The target is an ATP-dependent protease La domain protein from Solirubrobacterales.

Target sequence: MFLEDDEAEELVDEEAQSEAREAYAELVEQATDKELTPEELAELSAYGMAATVDFGLDAKQGLLDLRSENARLRLVTRLFRAATKRLDFIERAQARARSNGKVRFG

Starting nanobody, numbered sequentially along the chain: QVQLQESGGGLVQAGGSLRLSCAVSGSTVSTYDMDWYRQAPGKQRELVASLSPYGRTDYADSVKGRFTITRDNAKNTVYLQMNSLKPEDTAVYYCHAARIRVSGSAGVDEYWGQGTQVTVSS

Backbone model:
Amino acid sequence: MFLEDDEAEELVDEEAQSEAREAYAELVEQATDKELTPEELAELSAYGMAATVDFGLDAKQGLLDLRSENARLRLVTRLFRAATKRLDFIERAQARARSNGKVRFG
Amino acid sequence: QVQLQESGGGLVQAGGSLRLSCAVSGSTVSTYDMDWYRQAPGKQRELVASLSPYGRTDYADSVKGRFTITRDNAKNTVYLQMNSLKPEDTAVYYCHAARIRVSGSAGVDEYWGQGTQVTVSS
């Protein structure tokens, strides 16, 4: 039996998957204060996670150009971590402007 | 462009049922947190039901067991099934969608429908 050459037969790198899911959960918590459960995370692919976040066209095209799920997992991990760092910076700037307390982004 | 269009509102007697629909165009409904809010005259808008992209639902205490939020991805539509309606449920009901944005200015993009009136008579 023969499989197509695209994503067939590639085993998911469990460390890459775990890191992507952890980075995603952190971004969601920082942006929305919502905590994702392990059950909610367990079925998410790189595309599934990325679909719920608007990265803009360049990043989205970069993700679509990859033919390997493991490569996509590593890319979204970088994207989610960069996004979280950017939110933390904006949150801190807004907190200084408002004096005290945690501020919500946006 | 993302747009939300509610339908299904109307006049119903207490104890009756009504199903609201929220058709989403311009984007895929399953990638958003989808919510129903309501606003009665003279009151603040309140969250009634929410549905996460992952299937988790939450409800206001006042509607638990009577209202159910669902999503039909094939129709790109969210529903609110309202059973055992009470006069206190009379309000304009709004569909709401939210998604994280990190392109350009970081934040959360929110979209609102125009609202649909639900009137429950005794």

Every structure and outcome here comes from computational prediction, and none is a laboratory measurement.

## Design 1: position 106

Introduced into the binder, A to V at position 106 gives a predicted affinity that is improved. This residue sits in CDR3, where the alanine rests against R86 and L87 of the target. Valine keeps both neighbors and also reaches the target's A83. Its extra methyl groups probably fill space that alanine leaves open on this patch. We carry V106 forward, and this design becomes the current lead.

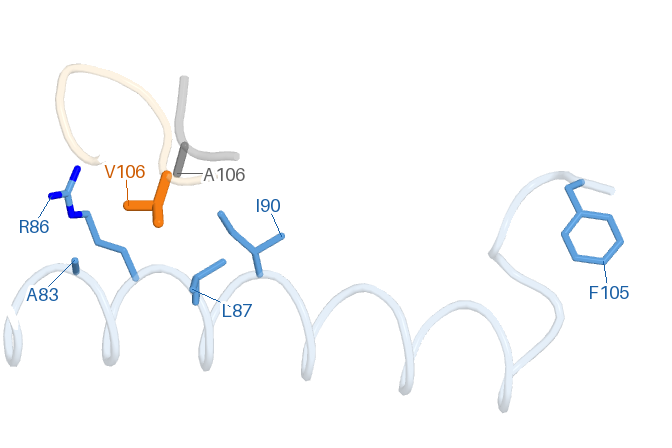
A to V at position 106, with the old side chain in gray, the new one in orange, and target residues A83, R86, L87, I90 and F105 in blue. Throughout, dashed lines are the polar contacts of just the one model drawn; the text follows the consensus of the predictions, so the two can differ.

## Design 2: positions 31 and 103

Upon substituting T to N at position 31 and S to T at position 103, the complex is predicted to form far less readily. In the current lead, T31 of CDR1 lies against the target's A51. S103 of CDR3 touches the target's F55 and shares a backbone-to-backbone hydrogen bond with its D54. The variant has no reliable placement on the target, so we cannot read new contacts or say which substitution is responsible. We keep neither.

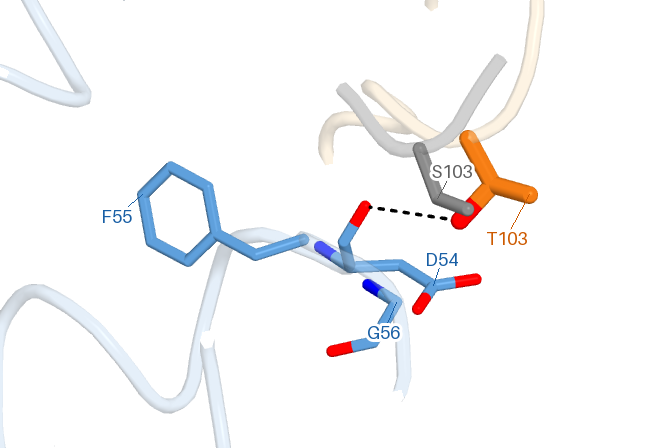
S to T at position 103, with target residues D54, F55 and G56.

## Design 3: position 31

If T to Y at position 31 is engineered into this binder, the target is expected to find it a much looser partner. Again no trustworthy binding arrangement emerges, but this time a single substitution is the cause. Threonine is compact, and a plausible reading is that its spot beside the target's A51 has no room for an aromatic ring. T31 stays.

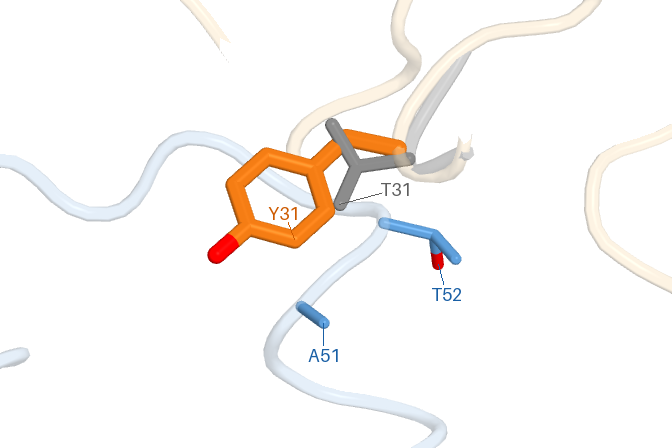
T to Y at position 31, with the variant overlaid on the earlier design's pose beside target residues A51 and T52.

## Design 4: position 99

If we introduce R to N at position 99, what we see in the prediction is much looser binding. The long arginine side chain in CDR3 lies against the target's T52, whereas asparagine only grazes T52 and D54. It seems too short to cover that surface, and it also gives up a positive charge near an acidic target residue. The current lead stands.

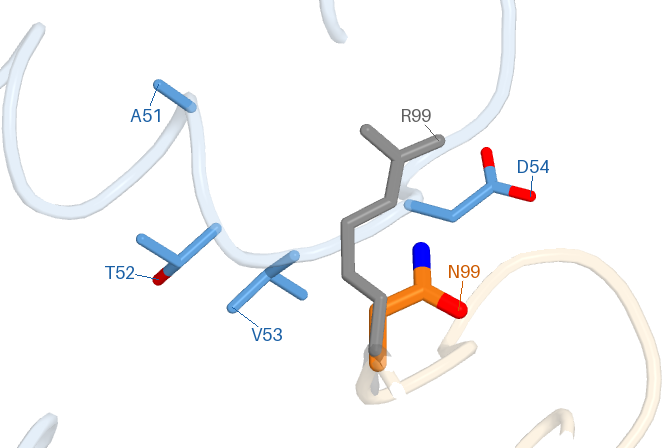
R to N at position 99, with target residues A51, T52, V53 and D54.

## Design 5: positions 31 and 56

For T to N at position 31 together with R to K at position 56, the computed binding outlook is strongly negative. R56, in CDR2, donates a hydrogen bond to the backbone of the target's E35. Lysine retains the charge but has a different reach and hydrogen-bonding geometry. The variant cannot be placed with confidence, however, and N31 has already appeared in one such design, so we cannot blame the lysine specifically. Both substitutions are dropped.

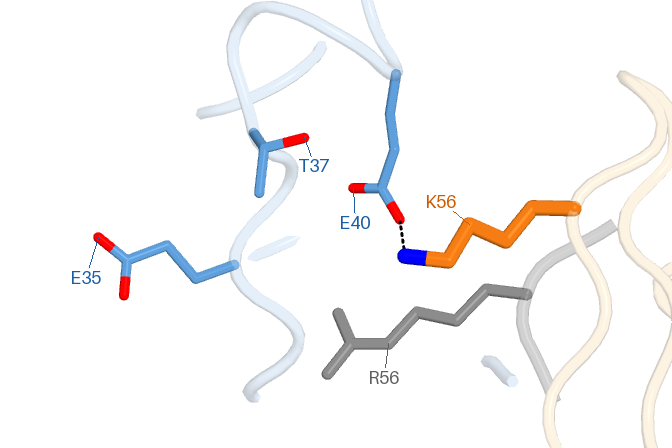
R to K at position 56, with target residues E35, T37 and E40.

## Design 6: positions 31 and 56

Introduced together, T to K at position 31 and R to N at position 56 give a predicted affinity that is severely compromised. A long, charged side chain replaces the threonine by the target's A51, while a short, neutral one replaces the arginine that reaches its E35. No credible complex results, and either change could be responsible. We keep the current lead, noting that every design altering T31 so far has lost its defined pose.

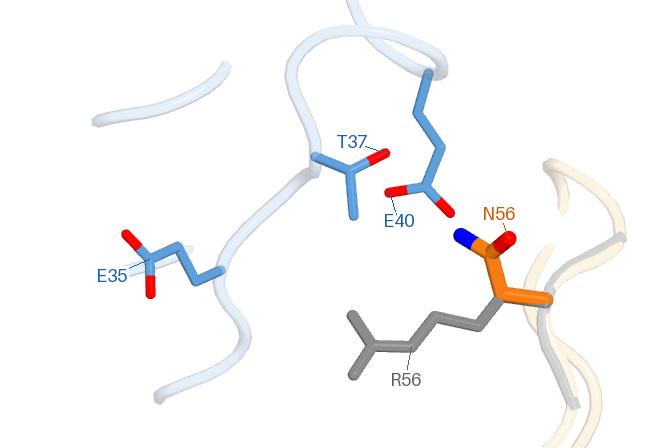
R to N at position 56, with the variant overlaid on the earlier design's pose beside target residues E35, T37 and E40.

## Design 7: position 102

Upon substituting V to T at position 102, the modelled complex forms far less readily. V102 in CDR3 nestles among the target's V53, F55 and A83, and its backbone hydrogen-bonds to D54 and R86. With threonine, the binder shifts position and this residue merely brushes the target's A31. The neighboring binder residue, S103, loses its backbone bond to D54 as well.

Look at how small the change is: the shape is nearly the same, with one methyl exchanged for a hydroxyl. The likely lesson is that this hydrophobic site has nothing to offer a buried polar group. We retain V102.

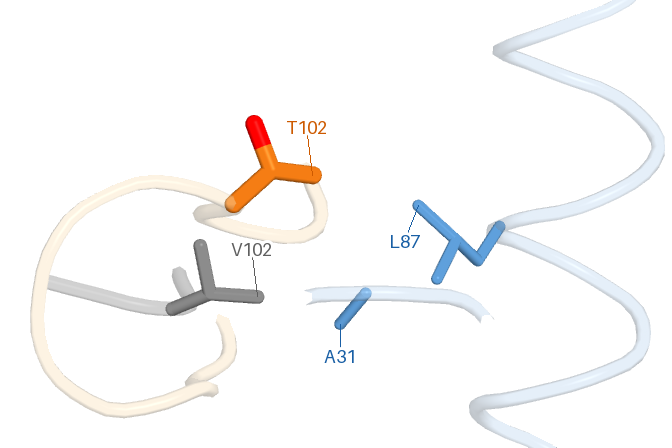
V to T at position 102, with the old binder overlaid on the new pose beside target residues A31 and L87.

## Design 8: position 103

If S to K at position 103 is engineered into this binder, the target is predicted to find it an essentially unchanged partner. Lysine preserves serine's backbone bond to the target's D54 and its contact with F55. It also lies along D54 and G56 and forms a salt bridge with D54. Why do these additions bring no gain? Perhaps the cost of restraining a flexible, well-hydrated side chain cancels the benefit. The current lead keeps S103.

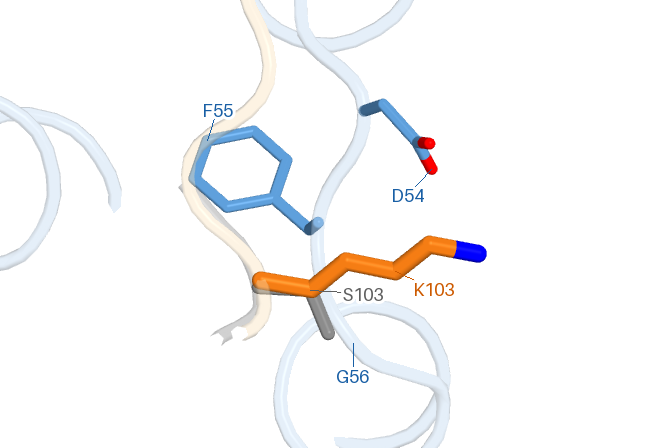
S to K at position 103, with target residues D54, F55 and G56.

## Design 9: positions 100 and 103

If we introduce I to W at position 100 and S to A at position 103, we can expect much looser binding. I100 in CDR3 fits against the target's L27, V28, A31, T32 and V53, with its backbone bonded to that of D54. The variant finds no dependable pose. An oversized tryptophan in a snug site is the natural suspect, especially as position 103 tolerates lysine, but the pair does not prove it. Neither substitution goes forward.

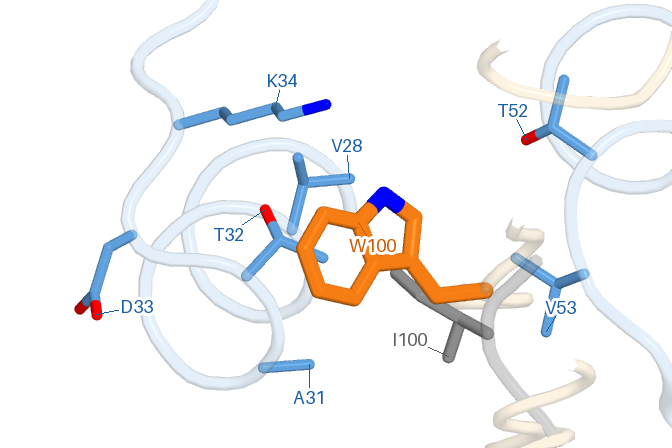
I to W at position 100, with the variant overlaid on the earlier design's pose beside target residues V28, A31, T32, D33, K34, T52 and V53.

## Design 10: positions 54 and 99

With Y to V at position 54 and R to W at position 99, the predicted binding outlook is strongly negative. The binder's Y54, in CDR2, sits against the target's Y24, L36, E40 and L44 and hydrogen-bonds to Y24. Valine probably cannot span that surface, and tryptophan puts a bulky, neutral ring where arginine meets the target's T52. The binder's placement becomes uncertain, leaving both explanations open. The current lead is unchanged.

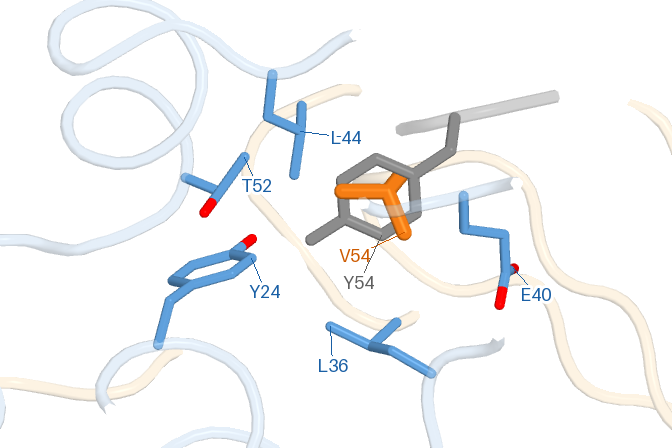
Y to V at position 54, with target residues Y24, L36, E40, L44 and T52.

## Design 11: positions 54 and 109

Introduced into the binder, Y to F at position 54 and D to N at position 109 give an affinity that is predicted to improve. Phenylalanine loses the hydrogen bond to the target's Y24, but keeps the packing against Y24, L36, E40 and L44 and adds T52. The hydroxyl is evidently dispensable in this design.

In CDR3, D109 holds a negative charge close to the target's D54. Asparagine replaces that repulsion with a hydrogen bond, and the binder's R99 now forms a salt bridge with D54 too. Both substitutions make chemical sense, though we cannot divide the credit. Both enter the current lead.

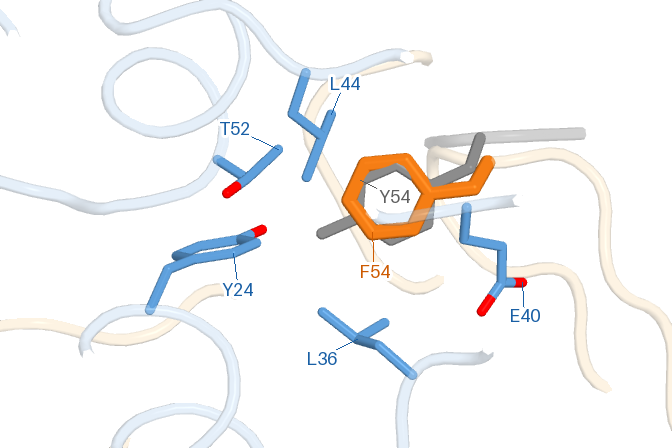
Y to F at position 54, with target residues Y24, L36, E40, L44 and T52.

## Design 12: position 101

Upon substituting R to L at position 101, the complex is expected to form less readily. Either side chain at this CDR3 position lies against the target's D54. Next door, the backbone of the binder's V102 gains a hydrogen bond to the target's G56 and loses one to R86. That exchange does not clearly explain the decline, although a positive residue may simply suit an aspartate neighbor better than leucine does. R101 stays.

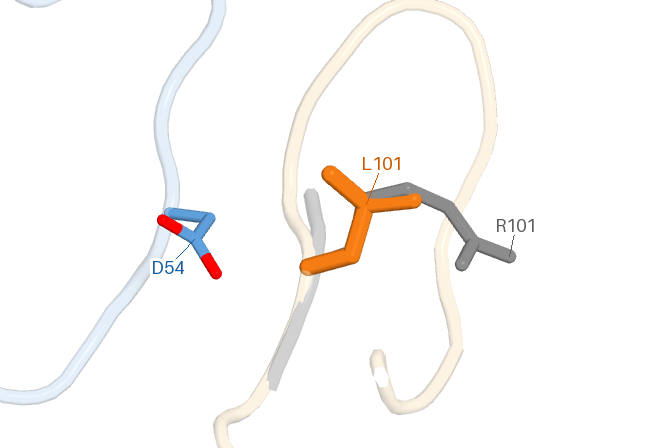
R to L at position 101, with target residue D54.

## Design 13: position 53

If P to F at position 53 is engineered into this binder, the target should, by prediction, find it a looser partner. Proline in CDR2 touches the target's T52, and the much larger phenylalanine touches only that same residue. The contacts leave the loss unexplained. Proline's rigidity may help hold the loop in shape, and we keep it.

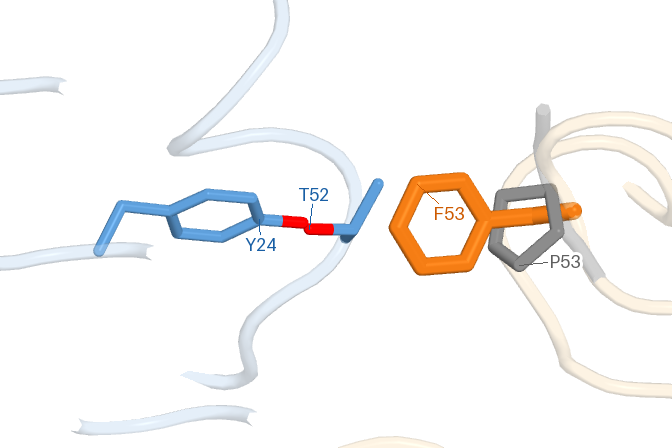
P to F at position 53, with target residues Y24 and T52.

## Design 14: positions 54 and 100

If we introduce F to L at position 54 and I to V at position 100, what the prediction shows is much looser binding. Leucine retains the target's E40 and L44 but loses Y24, L36 and T52. Valine keeps L27, A31, V53 and the backbone bond to D54, but no longer reaches V28 or T32. Both side chains remain hydrophobic, so the problem is probably underfilling, at one site or both. We stay with F54 and I100.

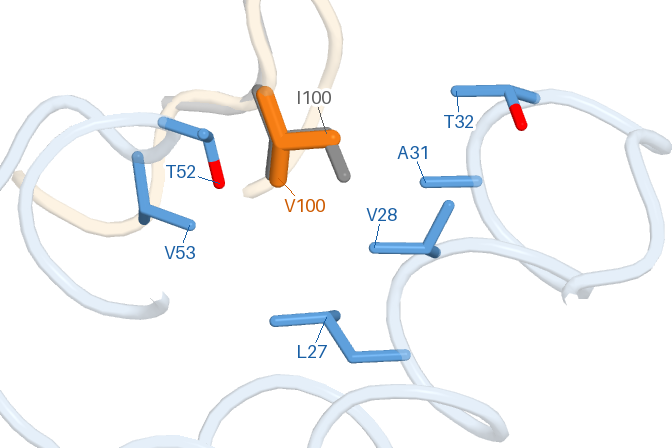
I to V at position 100, with target residues L27, V28, A31, T32, T52 and V53.

## Design 15: position 99

For R to N at position 99, now in the lead containing F54 and N109, the computed binding outlook is negative. Here arginine lies against the target's T52 and D54 and forms a salt bridge with D54. Asparagine makes only glancing contact with either. The drop is milder than in design 4, which these contacts do not explain, but both results suggest a need for length and positive charge. The substitution is set aside.

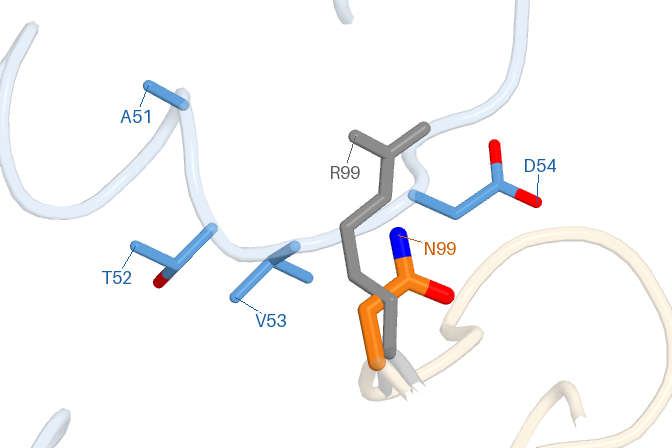
R to N at position 99, with target residues A51, T52, V53 and D54.

## Design 16: positions 52 and 106

Introduced together, S to D at position 52 and V to I at position 106 give a modelled affinity that is compromised. S52 in CDR2 only skims the target's E40, while aspartate forms a salt bridge with its K34. Isoleucine meets the same target residues as valine: A83, R86 and L87. The binder's R99 also gains a hydrogen bond to the target's A51 backbone.

These apparent gains do not account for the outcome. The new negative charge may sit uncomfortably near E40, or isoleucine may fit less well. The current lead remains.

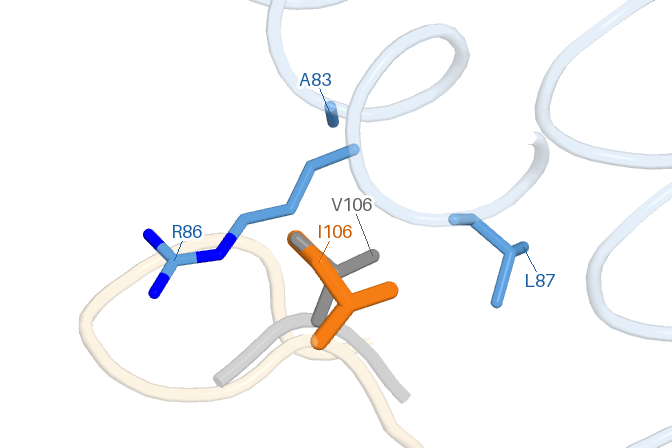
V to I at position 106, with target residues A83, R86 and L87.

## Design 17: positions 99 and 104

Upon substituting R to K at position 99 and G to D at position 104, the complex is predicted to form more readily. Lysine keeps arginine's contacts with the target's T52 and D54, including the salt bridge, and adds packing on V53 and a hydrogen bond to the A51 backbone. In CDR3, G104 scarcely meets the target's R86, whereas D104 hydrogen-bonds to it through the backbone. Its negative charge may also suit that arginine, though no salt bridge appears.

Nearby bonds rearrange. The binder's V102 trades its bond to R86 for one to the target's G56 backbone, S103 gains a backbone bond to R86, and N109 loses its bond to D54. We cannot credit either substitution alone, and we keep both.

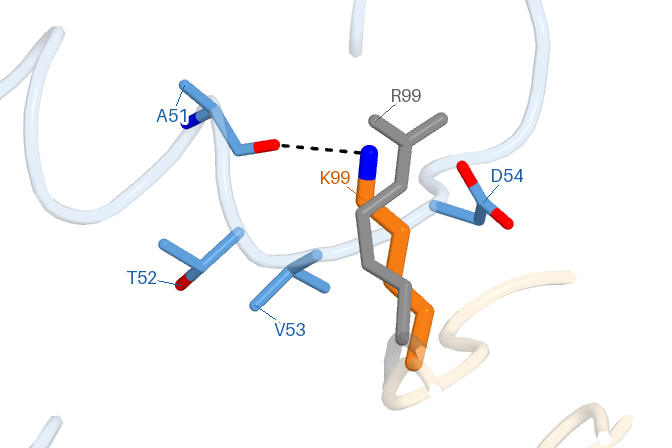
R to K at position 99, with target residues A51, T52, V53 and D54.

## What this target wants

Design 17 is the best overall, with a confidently modelled interface and predicted binding far better than the starting nanobody's. It carries F54, K99, D104, V106 and N109.

Final sequence: QVQLQESGGGLVQAGGSLRLSCAVSGSTVSTYDMDWYRQAPGKQRELVASLSPFGRTDYADSVKGRFTITRDNAKNTVYLQMNSLKPEDTAVYYCHAAKIRVSDSVGVNEYWGQGTQVTVSS

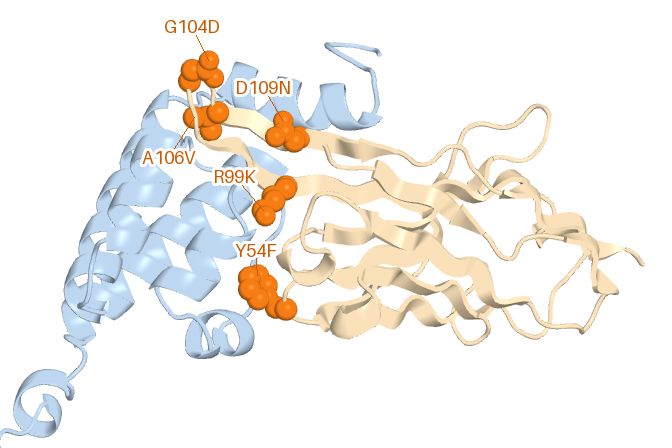
The whole final complex, with the target in pale blue, the binder in pale orange, and side chains that differ from the start as orange spheres.

The predictions favor a binder built on well-fitted hydrophobic side chains. That means an aromatic ring at position 54 against the target's Y24, L36 and L44, isoleucine at 100 against its L27 to T32 stretch and V53, and valine at 102 against V53, F55 and A83. Valine at 106 extends the packing over A83, R86 and L87.

Around the target's D54, they favor backbone hydrogen bonds from CDR3, a long positive residue at 99, arginine at 101 and a neutral residue at 109. Position 103 accepts serine or lysine. Aspartate at 104 is compatible with the target's R86, though its own contribution is untested. The best design also retains the binder's T31 and P53, along with salt bridges from its D33 to the target's K34 and from its R56 to E40.

The predictions argue against bulk at 31 or 53, a polar group at 102 and a short side chain at 99. With less certainty, since those substitutions come in pairs, they discourage shrinking 54, resizing 100 or replacing R56. An added salt bridge is no guarantee of better predicted binding, so preserve the close hydrophobic fit first.